The target was an isochorismatase of siderophore biosynthesis from Alteromonadales, or possibly one domain of it.

Target sequence: MPLPKNISDPMPREALFINTTDRQFESEPGLSYQWLYDKVQALIEDYELDPEENLLIYGLDSLRMMRLASEFNKLGIRVTFEELGHEPTVVNWWALLQKKQKAIFIG

Starting binder sequence: MSLERRLSEEDRRLRRRIIELFERIYEEFMRTLTSEEKRRILLRARSEFLSFVESLPDVPAKTLRTMLNMQRNFFPELRSGRLRRRRRRRR

Structure prediction before any mutation:
């Protein structure tokens, strides 16, 4: 039962930090792949999301990507708009988020 | 039930082609140092987009709108009309 204790506190940055590797902590409720998929699906309202497709195909614009970057940063995952714009697919974004979470642990 | 929300393969292919076109032109734009050459590259981006769209009969309105958004995302200068030629009334 991998219930995240960090979801109940106002400062979840340190609670997201327990992950020493991705072996045991990949699927936290607030940062799951499904959460990312659903977040992006809501942005491309008119289309069924293909997680491997370049999101620009759906008409995703720079304003929405900047807002996503801001949301990830509020969760303690430091991504830039430029990093999100490079090969923007859900699969690549998920890999980027996971990489950033591991980097928080290492410094 | 969700067939209208799925991009047909033809529509995907068209959108990928225009993204690849804009990416190539954008790379050239970023490598170019002079304002005059940058302006010419932006005009070419507009021209090549128009030619591409004109070659496509019966493009769905949603697809065309998405392609216009792509152009504006890659080349925001085209959104502002800064590349318009001087008007004839200007002497």

All structures and changes in binding described here were predicted by computation, and none was measured.

## Design 1

The binder edits R5E, in the N-terminal loop, and R12K, in helix 1, gave a predicted loss. One reversed a charge and the other preserved it. Neither this design nor the start could be placed reliably on the target, so contacts offered no explanation.

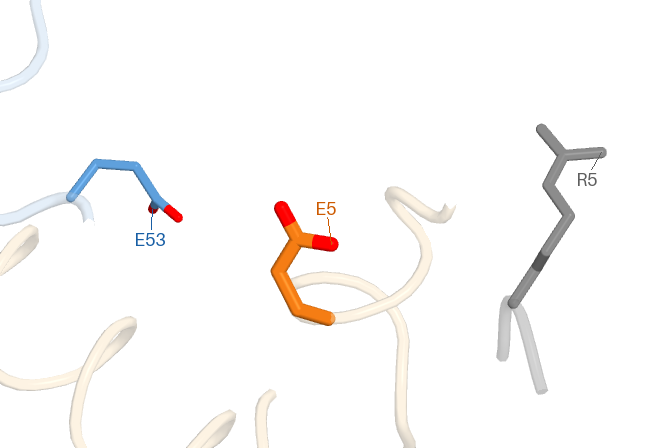
R5E near target E53, with the old side chain gray, the new one orange and target residues blue. Dashes in these pictures mark polar contacts in a single prediction; the text follows the consensus of the predictions, so the two can differ.

## Design 2

R12Y and R15H came out behind the start in the prediction. Two helix 1 arginines became rings with little or no charge, but with the binding mode still uncertain, the cause was unclear.

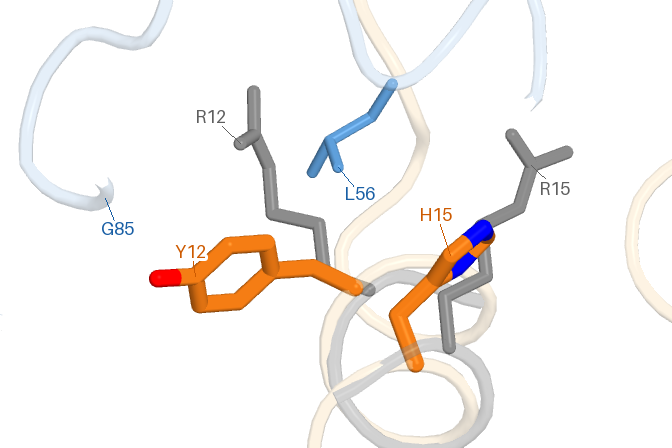
R12Y and R15H with target L56 and G85.

## Design 3

With R16Q and R31A in helix 1 and K62D in helix 3, predicted affinity was lower. Each edit removed a positive charge from the binder. No dependable interface emerged to show which mattered.

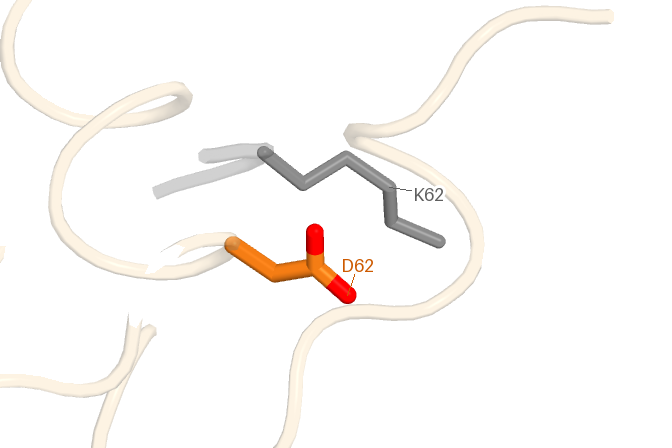
K62D, with no target residue close enough to draw.

## Design 4

R12V and R15A were predicted to be damaging. Small nonpolar groups replaced the same arginines changed in design 2, and again there was no trustworthy placement to interpret.

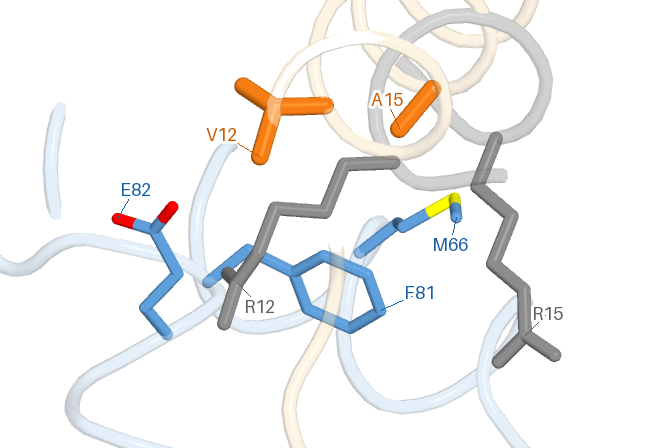
R12V and R15A with target M66, F81 and E82.

## Design 5

Three edits in helix 3, K62R, N73S and F74E, produced a predicted loss. The most drastic chemically was the exchange of an aromatic ring for an acid, but the docking stayed too uncertain to blame it. The start remained the running best.

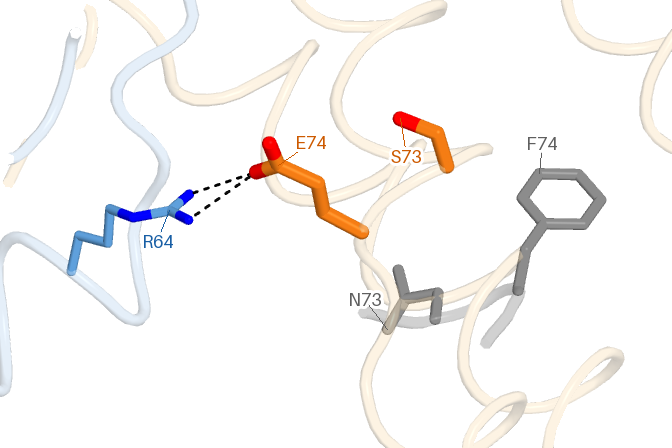
N73S and F74E with target R64.

## Design 6

E4R in the N-terminal loop and R16Q in helix 1 came out ahead in the prediction. The binder now had a well-defined place on the target. Its R4 lay against target Q41 and Y47, while its Q16 only brushed target I57.

This stretch of the target carries the acids E45, D46 and E48, so replacing a negative side chain with a long positive one plausibly eased the approach. R16Q had also been in the losing design 3, which pointed toward E4R without isolating it. Both edits were carried forward in the new running best.

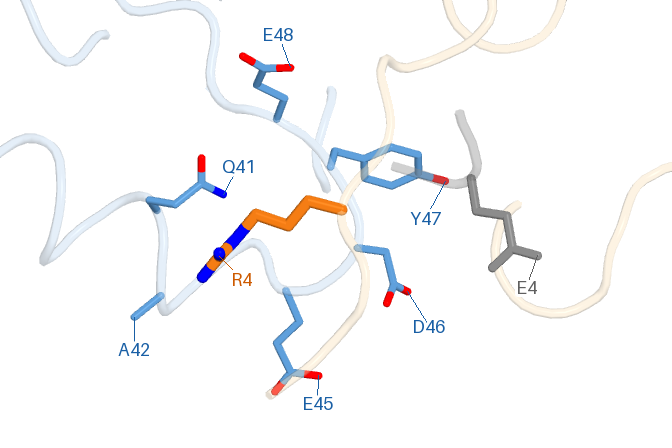
E4R with target Q41, A42, E45, D46, Y47 and E48.

## Design 7

L3P in the N-terminal loop and K62D in helix 3 were predicted to be tolerated, leaving the outcome about level. Binder L3 had grazed target D46, and proline made no lasting contact. Binder K62 had formed a salt bridge with D46, whereas the aspartate hydrogen-bonded to target Y47.

One polar interaction may have compensated for the other, and the salt bridge appeared dispensable in this setting. Neither edit was kept.

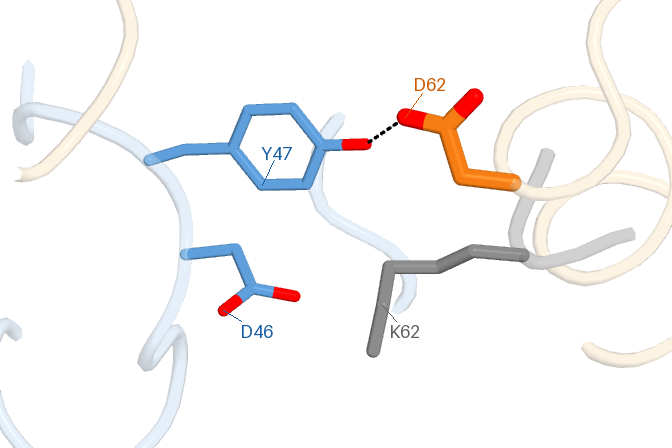
K62D with target D46 and Y47.

## Design 8

R6K in the N-terminal loop and N73D in helix 3 brought a large predicted gain. Little changed at position 6, where the arginine had skimmed target Y47 and E48 and the lysine skimmed only Y47.

Binder N73 had rested on target D61 and hydrogen-bonded to the backbone of target S62. D73 preserved those contacts, packed against S62 as well, and added a hydrogen bond to its side chain. A carboxylate can accept hydrogen bonds from both a backbone NH and a serine hydroxyl, which may have outweighed having another acid next door. That made N73D the likelier contributor, though it was not tested alone. This design became the running best with both edits.

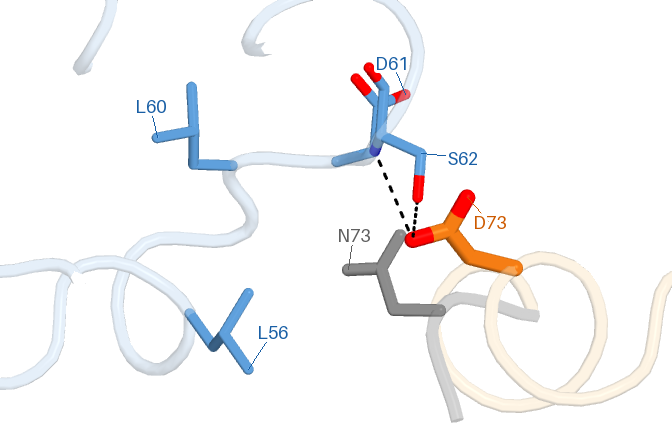
N73D with target L56, L60, D61 and S62.

## Design 9

E10H and Y26K in helix 1, together with L43D in helix 2, raised predicted affinity. None of these binder positions touched the target consistently before or after, and binder R4 actually stopped packing against target D46.

The contacts therefore did not explain the gain, although an indirect effect on the binder's fold or charge distribution was possible. All three edits entered the running best.

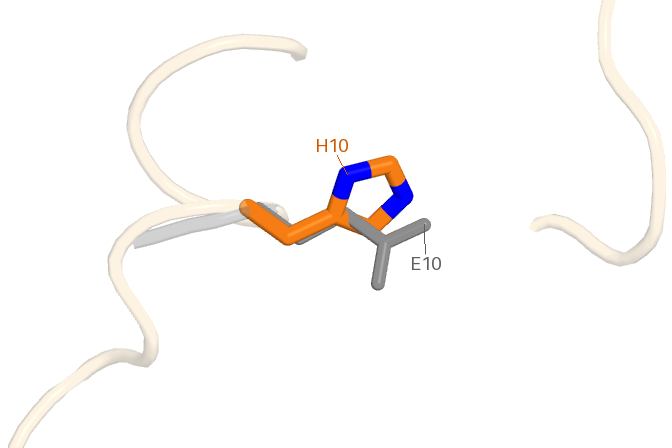
E10H, with no target residue within drawing range.

## Design 10

I19A in helix 1, K62E in helix 3 and E77Q in helix 4 came out far behind in the prediction, and the binder no longer docked convincingly. Its I19 had packed against target L56 and I57, its K62 had by now settled against target Y47, and its E77 had made no regular contact.

Alanine is too short to cover that hydrophobic patch as isoleucine did, and glutamate added negative charge near an acidic loop. Either could have contributed.

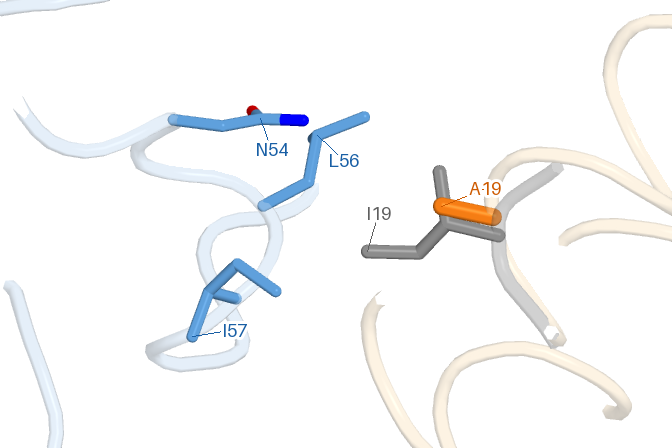
I19A with target N54, L56 and I57.

## Design 11

For L3P and E77Q, predicted affinity fell. Proline again gave up the binder's faint contact with target D46, while Q77 just reached target S62. Binder R4 gained packing against D46 and a hydrogen bond to the backbone of target E45.

Those extra contacts did not account for a loss. Since L3P had been part of the neutral design 7, E77Q was a suspect, but the rest of the binder had changed in between.

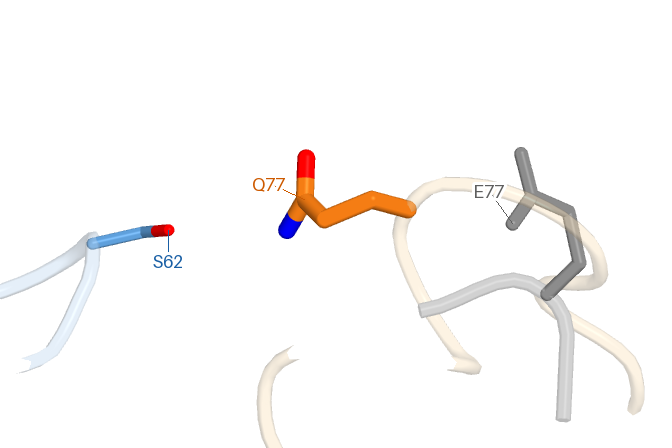
E77Q with target S62.

## Design 12

I19A and F22Q in helix 1, with R85H in the C-terminal loop, were predicted to be severely damaging, and no reliable complex formed. Of the three original binder residues, only I19 had held steadily to the target, at L56 and I57.

Losing that hydrophobic packing was one possible cause. Replacing the large nonpolar F22 with glutamine might also have disturbed the binder's own packing.

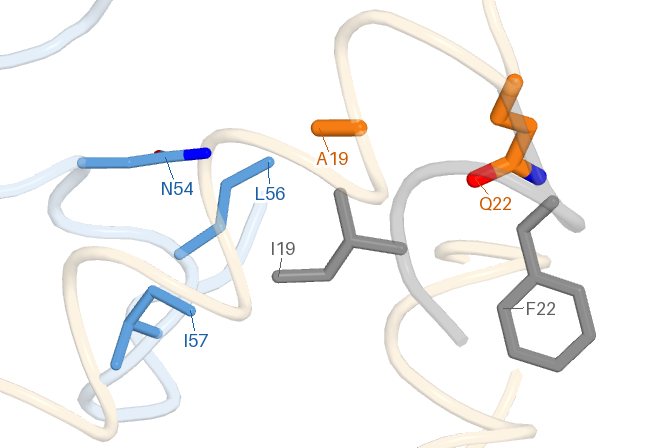
I19A and F22Q with target N54, L56 and I57.

## Design 13

Combining I19A and F22Q with E77Q gave a large predicted loss. The binder again gave up the isoleucine that met target L56 and I57, and its placement became uncertain. The similar result with a different third edit implicated the pair shared with design 12, without separating the two.

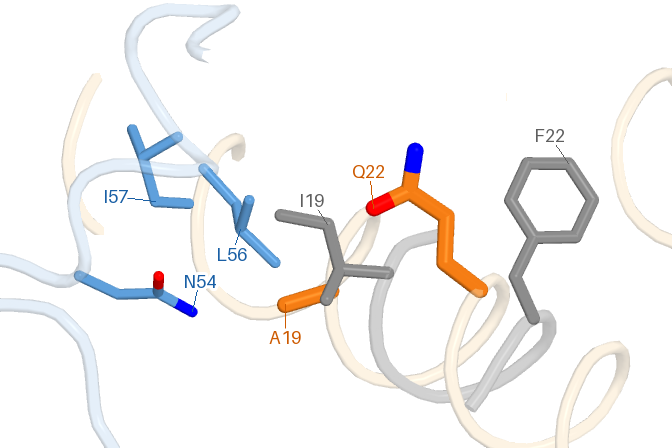
I19A and F22Q beside target N54, L56 and I57.

## Design 14

F22Q and the helix 2 edit S51R left predicted affinity much lower, with no well-defined binding mode. Neither original binder residue had been in steady contact with the target, so lost contacts at these sites could not explain it.

Every design containing F22Q fared badly, suggesting that the phenylalanine supported the binder's fold. Because I19 was intact here, the result also warned against attributing the previous two losses to I19A alone.

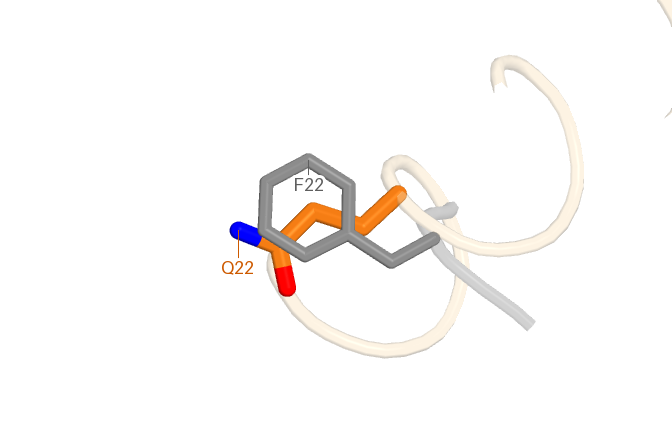
F22Q, with no target residue near enough to show.

## Design 15

R5W in the N-terminal loop and T66H in helix 3 fell far behind in the prediction, leaving the interface unresolved. Binder R5 had made a backbone-to-backbone hydrogen bond with target E48, and binder T66 had lightly touched target G59.

A backbone bond does not require arginine, but a bulky tryptophan might have shifted the loop, and it removed a positive charge near the target's acids. Histidine might equally have crowded G59.

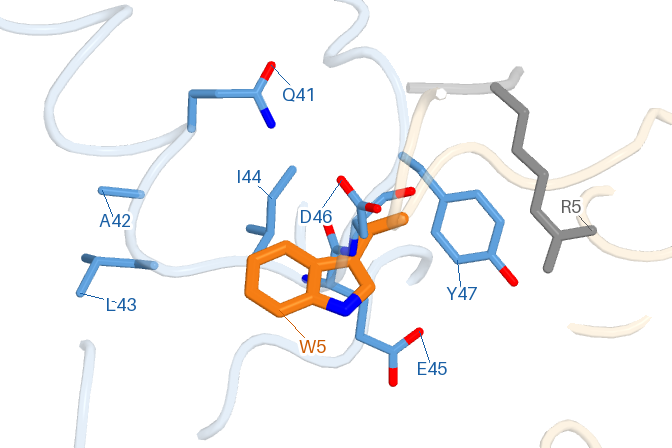
R5W with the target stretch from Q41 to Y47.

## Design 16

K6Y, R12A and R15V caused a large predicted loss, and the binder could no longer be positioned with confidence. Its K6 had been peripheral, just reaching target Y47 and E48, but the two helix 1 arginines had been central.

Binder R12 had packed against target E53 and I57 and formed a salt bridge with E53. Binder R15 had packed against target Y47 and I57, hydrogen-bonding to Y47 and to the I57 backbone. Arginine offers a long stem for packing and a charged tip for polar bonds, and alanine and valine lack both the reach and the tip. That probably mattered, though the edits were not separated.

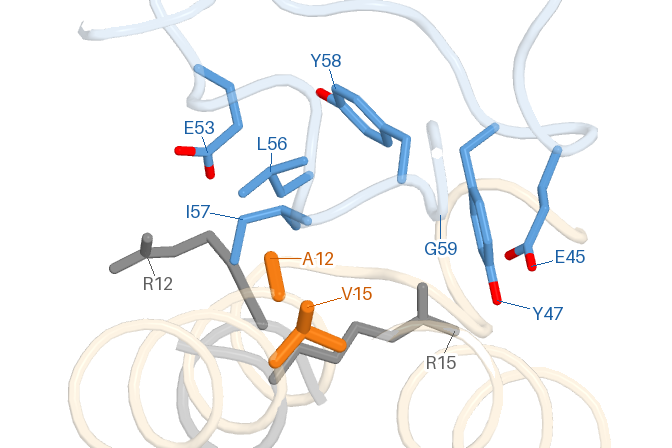
R12A and R15V with target E45, Y47, E53, L56, I57, Y58 and G59.

## Design 17

R12K and the helix 2 edit K38M were predicted to be highly damaging, with no dependable docking. Binder K38 had made no sustained target contact, whereas R12 had engaged target E53 and I57.

Lysine retained the charge but not arginine's flat group of hydrogen-bond donors, so charge alone may not have been enough here. An indirect effect of K38M remained possible.

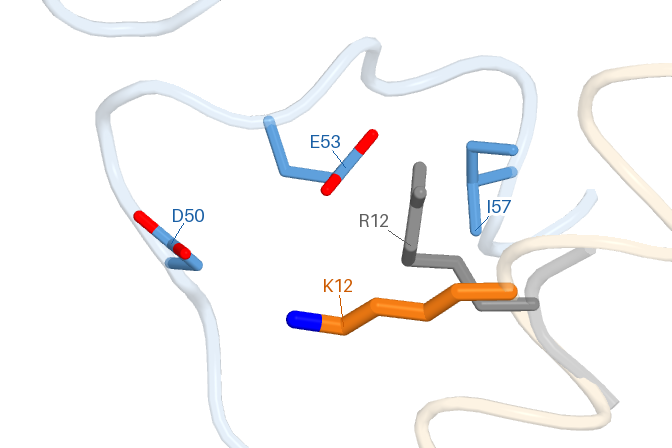
R12K with target D50, E53 and I57.

## Design 18

With R4K and R15F, predicted affinity dropped sharply. This time the complex stayed well defined. Binder K4 kept the arginine's packing on target Q41, Y47 and E48, and added packing on E45 and hydrogen bonds to the backbone of target Q41, I44 and E45.

Binder F15 still lay on target I57 but lost all contact with Y47 and the hydrogen bond to the I57 backbone. Binder L7 came onto I57 as binder R12 left it. Since position 4 gained contacts, R15F was the more plausible culprit: a phenyl ring can pack but cannot supply arginine's hydrogen bonds.

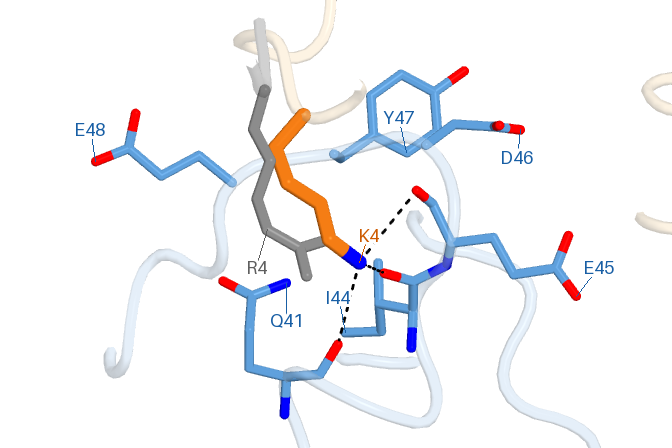
R4K with target Q41, I44, E45, D46, Y47 and E48.

## Design 19

R4A, I19T and K38A came out well behind in the prediction, by a large margin and without a credible binding mode. Alanine removed the binder side chain that had spanned target Q41, Y47 and E48. Threonine put a smaller, polar group where binder I19 had met target L56 and I57, while K38 had no stable contact to lose. Two parts of the interface were probably weakened together, and none of these edits was kept.

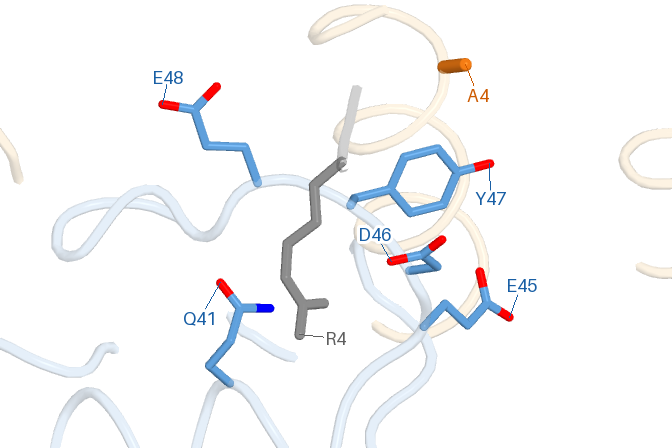
R4A with target Q41, E45, D46, Y47 and E48.

## What the predictions favored

The overall best was design 9, which carried E4R, R6K, E10H, R16Q, Y26K, L43D and N73D. It showed a large predicted gain over the start and a confidently modelled interface.

Final binder sequence: MSLRRKLSEHDRRLRQRIIELFERIKEEFMRTLTSEEKRRILDRARSEFLSFVESLPDVPAKTLRTMLNMQRDFFPELRSGRLRRRRRRRR

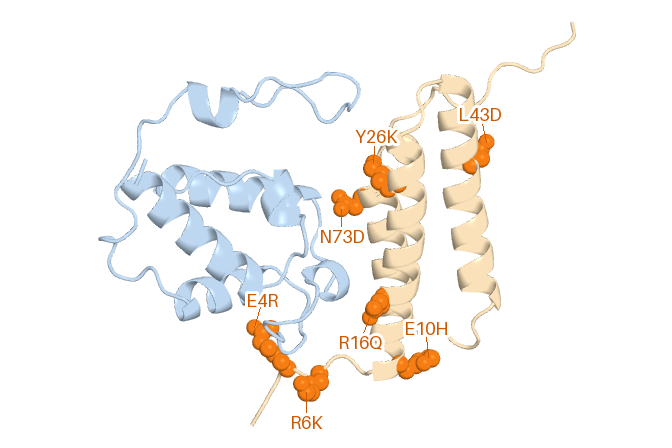
The final complex, with the target pale blue, the binder pale orange and side chains that differ from the start as orange spheres.

Because edits always came in groups, the preferences at single positions remained inferences. Around the target's acidic loop, the predictions favored a long positive side chain at binder position 4, a backbone at position 5 able to bond with target E48, and binder L7 and K62 resting on target Y47. They favored arginine at binder positions 12 and 15, the first pairing with target E53 and the second hydrogen-bonding to target Y47 and the I57 backbone.

The target's hydrophobic patch was best served by large nonpolar side chains, with binder I19 on L56 and I57 and binder F74 on L56. At target S62, the predictions favored a short hydrogen-bond acceptor, the aspartate at binder position 73.

They argued against replacing either helix 1 arginine, shrinking binder positions 4 or 19, adding bulk at positions 5 and 66 together, or making binder F22 polar, even though that residue had no steady contact with the target.